A binder at this site on the Staphylococcus aureus ATP-dependent Clp protease proteolytic subunit faces two kinds of chemistry: strands that expose aromatic and aliphatic side chains, and loops rich in acids and lysines. The binder here is a nanobody.

Target sequence: MNLIPTVIETTNRGERAYDIYSRLLKDRIIMLGSQIDDNVANSIVSQLLFLQAQDSEKDIYLYINSPGGSVTAGFAIYDTIQHIKPDVQTICIGMAASMGSFLLAAGAKGKRFALPNAEVMIHQPLGGAQGQATEIEIAANHILKTREKLNRILSERTGQSIEKIQKDTDRDNFLTAEEAKEYGLIDEVMVPETK

Starting nanobody: EVQLVESGGGVVQPGGSLRLSCAASGFPVSKYHTYWYRQAAGIERELIASIYLGDVTRYVDSVKGRFTISRDNSENTMYLQMNSLRAEDTGLYYCASLRPTLPPIAGGEPDYWGQGTLVTVSS

Structure prediction before any mutation:
């Protein structure tokens, strides 16, 4: 069940009610807290475009807690992040796996983070095909091209060689927040301030 | 107590060089985004150089190639190396810092500012 809390903000002009996600969006915070499909991607892209229209200079904050999902949906988000003028900071809370980790690394360099107990998982794309031999060959060629594209971008985003990316994504590769930092997927682990 | 103290400003001829320092106390520079701003007379402060976590640097076009931002974590100090100085570089130079936090609080403006150090480029 997806309970969406209502919050009330007292302003100079009285009280205003928001659902929690609308209130966070007012502060340029976007939550990616689900599997990534086309509906999620369209929602995230719309929010990014809306925030750019409101202010093209202030940073946008994308929190990621996602197991991943559709590669094409992920690329819709990725390309939008790269296209818009404001920097997008990415913050992993809980988990960033598969396309979720890809989007984590897509944040503005220097502004990609994870909380201390977050988990980051990288792996190659997966797929399947049924049918006549030709249909299986088409599907196989497509996923291999997709893997090559994802690996090239991940290499650029992390500073790791394509060869190392291929090796490290051959199977599910789970990283701690600190390991993700060392790998170049994020820039820092956010540790609470000590009193 | 948090403090940022700039030094190294002065008068220099066009084409010369200066190195500004910003000594930080009360926080580790390695955990903050750090910035240099410049303010010419009668003009608003402008961000000219940034160093983000992971030592990722950015510069405005007017200083790119001439200025270099850096930091020394062991001295808790950040620097701005200014080469090939021009008359239009004259102004008050401020260092500033911003702790990355979970949610942005004041619209992303720096948490701490120095008092500034004056750079005058004149023949």
């Amino acid at each position: 069940m997806n309970l969406i809390p209502t919050v009330i903000e007292t302003t100079n002009r009285g009280e205003r009610a928001y659902d929690i996600y609308s209130r966070l969006l007012k502060d340029r915070i976007i939550m990616l807290g689900s599997q990534i499909d086309d509906n999620v991607a369209n929602s995230i892209v719309s929010q990014l475009l809306f925030l750019q229209a409101q202010d093209s200079e202030k940073d946008i904050y994308l929190y990621i807690n996602s197991p991943g999902g559709s590669v094409t949906a992920g690329f819709a988000i990725y390309d939008t992040i790269q296209h818009i003028k404001p920097d997008v900071q990415t913050i992993c809370i809980g988990m960033a796996a598969s396309m979720g980790s890809f989007l984590l690394a897509a944040g503005a360099k220097g502004k990609r983070f994870a909380l201390p107990n977050a988990e980051v998982m990288i792996h190659q794309p997966l797929g399947g095909a049924q049918g006549q031999a030709t249909e299986i060959e088409i599907a196989a060629n497509h996923i291999l091209k997709t893997r090559e594209k994802l690996n090239r971008i991940l290499s650029e985003r992390t500073g790791q060689s394509i060869e190392k990316i291929q090796k490290d994504t051959d199977r599910d590769n789970f990283l701690t927040a600190e390991e993700a930092k060392e790998y170049g997927l994020i820039d820092e682990v956010m540790v609470p301030e000590t009193k | 107590e948090v403090q940022l103290v700039e030094s190294g400003g002065g008068v220099v001829q066009p084409g010369g060089s200066l190195r500004l320092s910003c000594a930080a106390s009360g926080f580790p520079v390695s955990k903050y985004h750090t910035y240099w701003y410049r303010q010419a007379a009668g003009i608003e402060r402008e961000l000219i150089a940034s160093i983000y976590l992971g030592d990722v640097t950015r510069y405005v076009d007017s200083v790119k190639g001439r200025f270099t931002i850096s930091r020394d974590n062991s001295e808790n100090t950040m620097y701005l190396q200014m080469n090939s100085l021009r008359a239009e570089d004259t102004g008050l130079y401020y260092c500033a810092s911003l702790r990355p936090t979970l949610p942005p609080i004041a619209g992303g403006e720096p948490d701490y500012w120095g008092q500034g150090t004056l750079v005058t480029v004149s023949s």

All structures and effects on binding below are a model's predictions, presumably reasonable but not measured. Numbering runs sequentially along each chain, not by an antibody scheme. Each variant is made from and compared with the reference, the best design so far.

## T101R

Problem: Is the T101R variant predicted to hold onto the target as well as before?

Solution: Yes, and slightly better. In CDR3, Thr101 only grazes target Met190, whereas arginine reaches target Glu193, taking over a salt bridge from binder Arg99. That exchange, and binder Leu53 leaving target Phe113, may limit the gain. This becomes the reference.

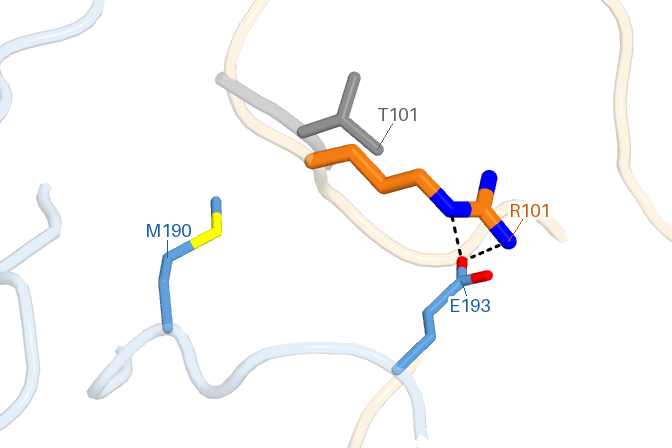
T101R with target Met190 and Glu193; the old side chain is gray, the new one orange and target residues blue. Dashes in these pictures mark polar contacts in a single prediction; the discussion ignores those that don't recur across predictions.

## P104W

Problem: How does predicted affinity change with P104W?

Solution: It falls slightly, so the reference stays. Pro104 in CDR3 rests against target Tyr61, while tryptophan merely brushes target Asp27. Binder Ile105 and Arg99 gain contacts, but Lys31, Pro100 and Arg101 lose some, suggesting that the bulky ring shifts the fit.

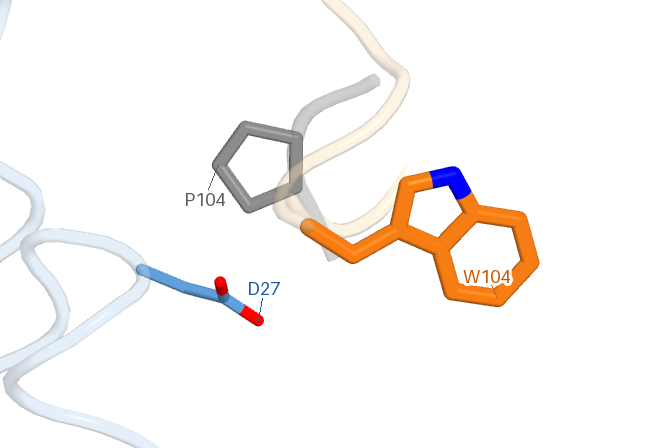
P104W near target Asp27, with the old binder laid onto the new pose.

## P103M

Problem: Is P103M expected to increase affinity?

Solution: Yes, a large increase is expected. Pro103 in CDR3 scarcely meets target Tyr63; methionine settles against target Ile29, and the backbone of binder Leu102 gains a hydrogen bond to Tyr63. A longer nonpolar side chain and a freer backbone may both help. The mutation is carried forward.

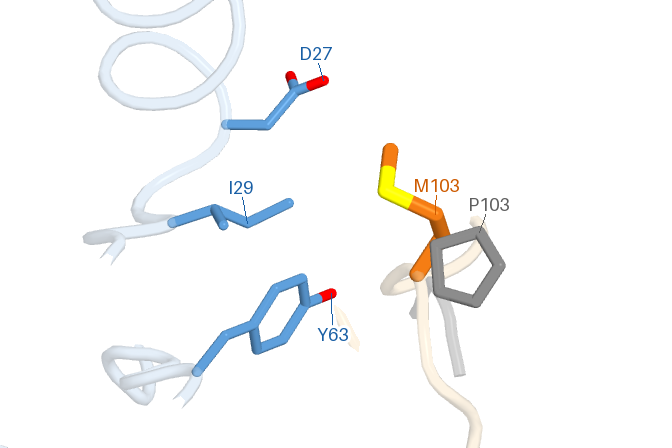
P103M with target Asp27, Ile29 and Tyr63.

## L53S and V56S

Problem: What is the likely effect of L53S with V56S?

Solution: A large loss in predicted binding, and neither is kept. In CDR2, Leu53 lies against target Phe113 and Glu188, and Val56 against target Lys109. Small polar serines probably give up that packing, but the variant cannot be placed reliably on the target, and neither mutation can be singled out.

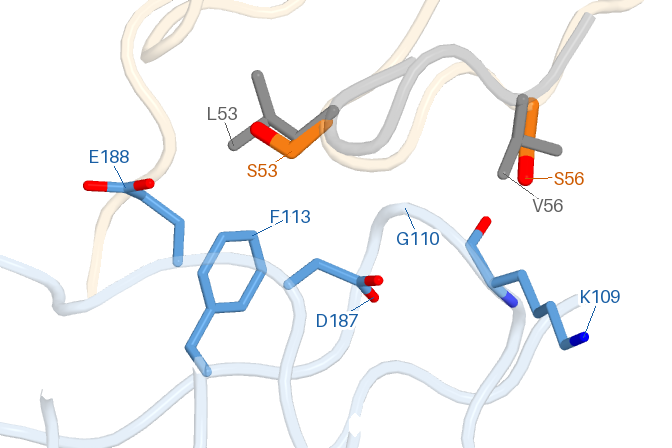
L53S and V56S with target Lys109, Phe113 and Glu188.

## L53T and R101I

Problem: Is the variant with L53T and R101I predicted to bind worse than the reference?

Solution: Yes, it is worse, and is set aside. Binder Thr53 hydrogen-bonds to the backbone of target Gly110 but leaves target Phe113. Binder Ile101 cannot pair with target Glu193 and only skims target Met190. Either loss could contribute.

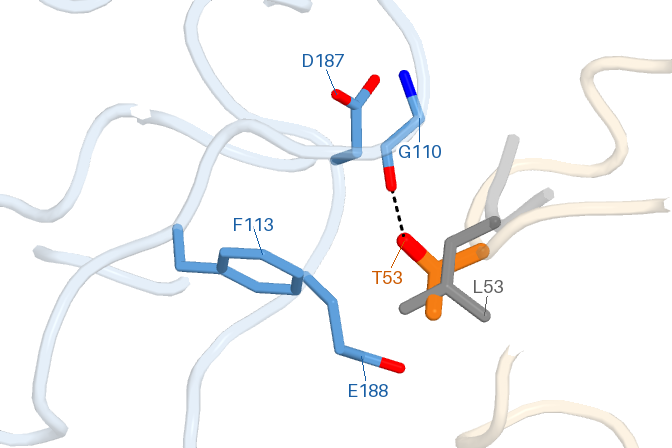
L53T with target Gly110, Phe113, Asp187 and Glu188.

## R101K

Problem: Is binding lost with R101K?

Solution: Yes, predicted binding declines, so arginine stays. Lysine keeps the positive charge yet misses target Glu193, just grazing target Met190. Binder Tyr52 also loses its packing against target Gly110, so the missing salt bridge need not be the cause.

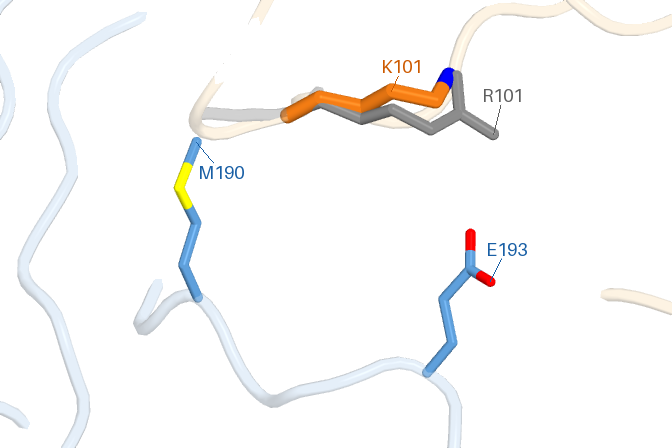
R101K with target Met190 and Glu193.

## V56E

Problem: Does the V56E variant hold on as well as the reference?

Solution: Yes, just as well in the model, and the reference stands. Glutamate lies against target Lys109 as valine does, without forming a salt bridge. Its carbon chain may supply all the packing needed here.

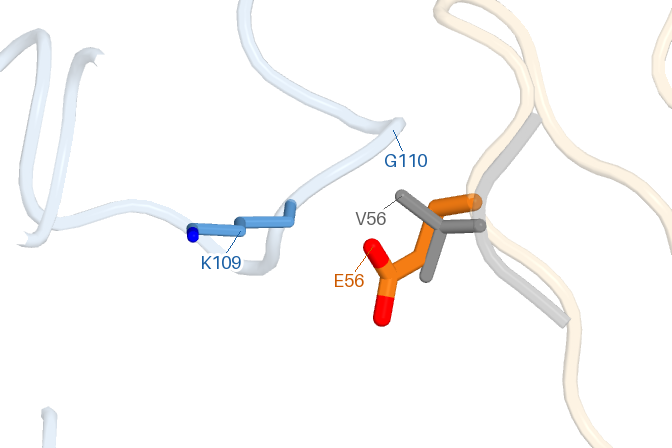
V56E with target Lys109 and Gly110.

## L53Y

Problem: What happens to predicted affinity with L53Y?

Solution: It holds about steady, and leucine stays. Tyrosine keeps the contacts with target Phe113 and Glu188 and adds target Gly110 and Asp187, while binder Arg101 loses its salt bridge. There seems to be room for a ring, but broader contact brings no clear benefit.

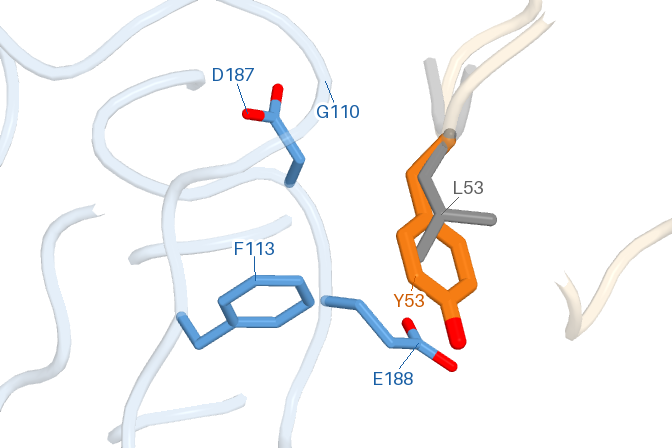
L53Y with target Gly110, Phe113, Asp187 and Glu188.

## H33F

Problem: Is H33F expected to raise affinity?

Solution: Yes, an increase is expected. His33 in CDR1 makes only glancing contact with target Gly110, Lys111 and Phe113. Phenylalanine packs against target Gln89, Lys111 and Phe113, and binder Leu53 gains a backbone-to-backbone hydrogen bond with Gly110. A nonpolar ring probably suits the target's aromatic ring and lysine stem better. This variant becomes the reference.

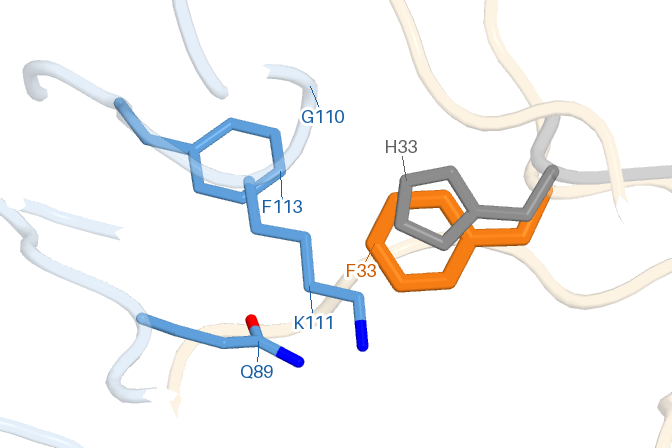
H33F with target Gln89, Gly110, Lys111 and Phe113.

## P104Y

Problem: What is the likely effect of P104Y?

Solution: No real change in predicted binding, so proline remains. Binder Pro104 now touches target Ile29 and Tyr61, and tyrosine keeps only Tyr61. Retaining that contact may be why it is tolerated better than tryptophan, though the references differ.

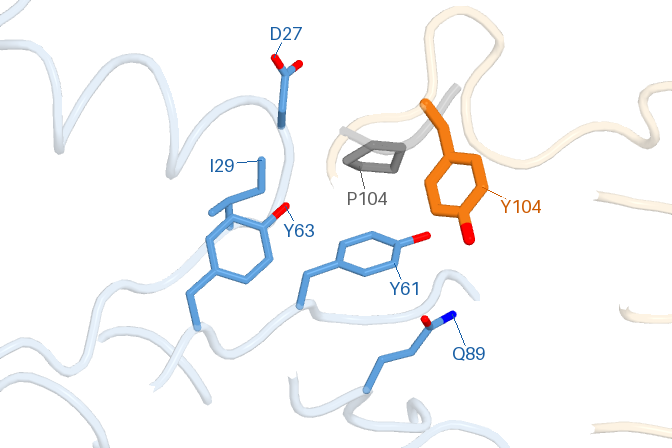
P104Y with target Ile29, Tyr61 and their neighbors.

## K31E

Problem: Is the K31E variant predicted to bind worse than the reference?

Solution: No, it is about equivalent, and the reference is unchanged. Lys31 in CDR1 forms a salt bridge with target Glu188 but sits near target Lys181. Glutamate loses the bridge and faces the like charge of Glu188 instead. The bridge apparently contributes little on balance.

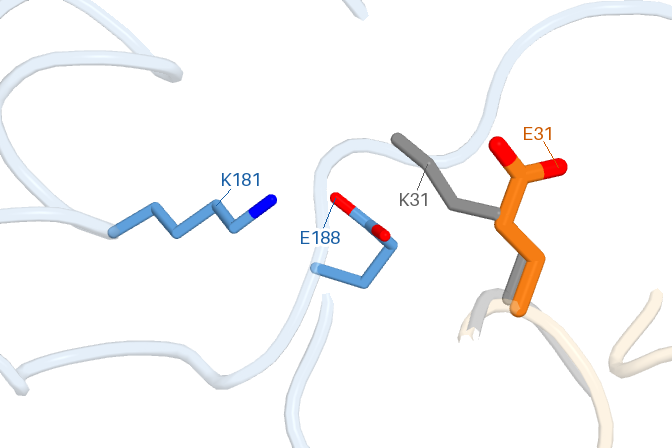
K31E with target Lys181 and Glu188.

## K31R

Problem: Is binding lost with K31R?

Solution: No, predicted binding is preserved, and the reference stands. Arginine gives up the salt bridge and lightly touches target Glu188, Val189 and Val191, while binder Arg99 loses its hydrogen bond to the Val191 backbone. Less repulsion from target Lys181 may compensate.

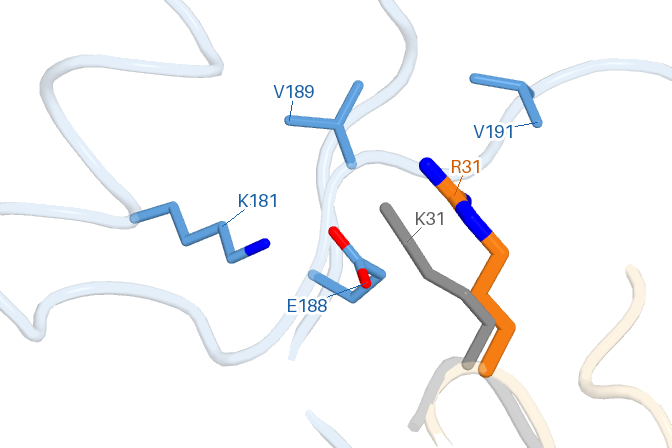
K31R with target Lys181, Glu188, Val189 and Val191.

## R101N

Problem: Does the R101N variant hold onto the target as well as before?

Solution: Yes, it is predicted to hold about as well; arginine is retained. Asparagine only brushes target Met190 and Glu193, so the salt bridge appears dispensable in this reference. The contacts at this position do not explain why asparagine is tolerated when lysine, in an earlier reference, is not.

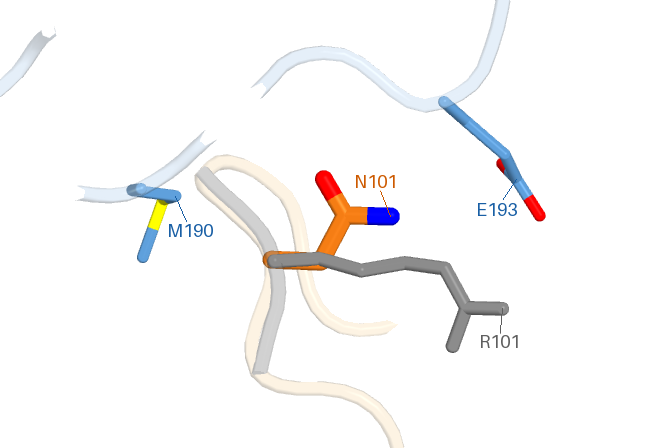
R101N with target Met190 and Glu193.

## K31R and L53M

Problem: How does predicted affinity respond to K31R with L53M?

Solution: It rises, and both are kept. Binder Arg31 pairs with target Glu188, hydrogen-bonds to the backbone of target Val189 and avoids target Lys181. Binder Met53 preserves leucine's contacts and extends to target Asp187. Since K31R alone changes little, the gain probably comes from the flexible methionine or from the combination.

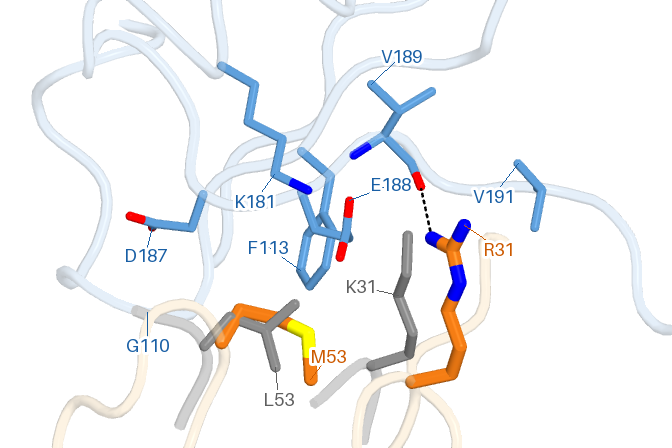
L53M and K31R with target Gly110, Phe113, Asp187, Glu188 and Val189.

## What the target wants

The best design carries K31R, H33F, L53M, T101R and P103M. It is predicted to bind far better than the start, with a confidently modelled interface.

Final sequence: EVQLVESGGGVVQPGGSLRLSCAASGFPVSRYFTYWYRQAAGIERELIASIYMGDVTRYVDSVKGRFTISRDNSENTMYLQMNSLRAEDTGLYYCASLRPRLMPIAGGEPDYWGQGTLVTVSS

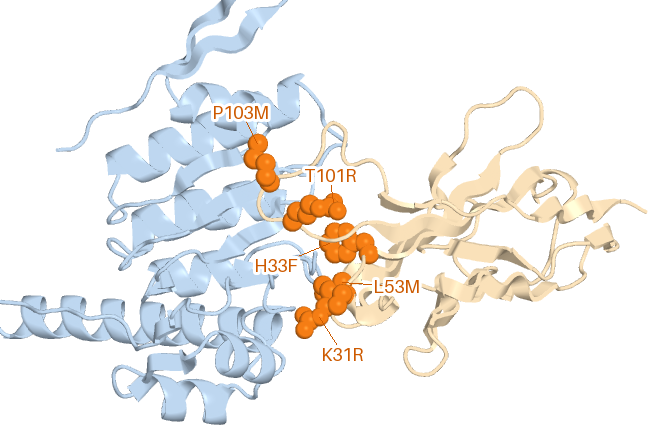
The final complex, with the target pale blue, the binder pale orange and side chains that differ from the start as orange spheres.

The predictions favor nonpolar packing on the target's strands: methionine at binder position 103 against target Ile29, and phenylalanine at 33 with a large side chain at 53 around target Phe113. Leucine and tyrosine both serve at 53, and methionine does best when paired with binder Arg31. Binder Pro100, Leu102 and Pro104 extend this packing across target Phe113, Tyr63 and Tyr61, while binder Tyr52 and Val56 cover the loop around target Gly110.

Binder Arg31, Arg58 and Arg101 pair with target Glu188, Asp87 and Glu193, but charge is a less reliable guide: glutamate is tolerated at 31 and asparagine at 101, and 58 is untested. The predictions disfavor serines at both 53 and 56, threonine at 53 combined with isoleucine at 101, lysine at 101 and, mildly, tryptophan at 104.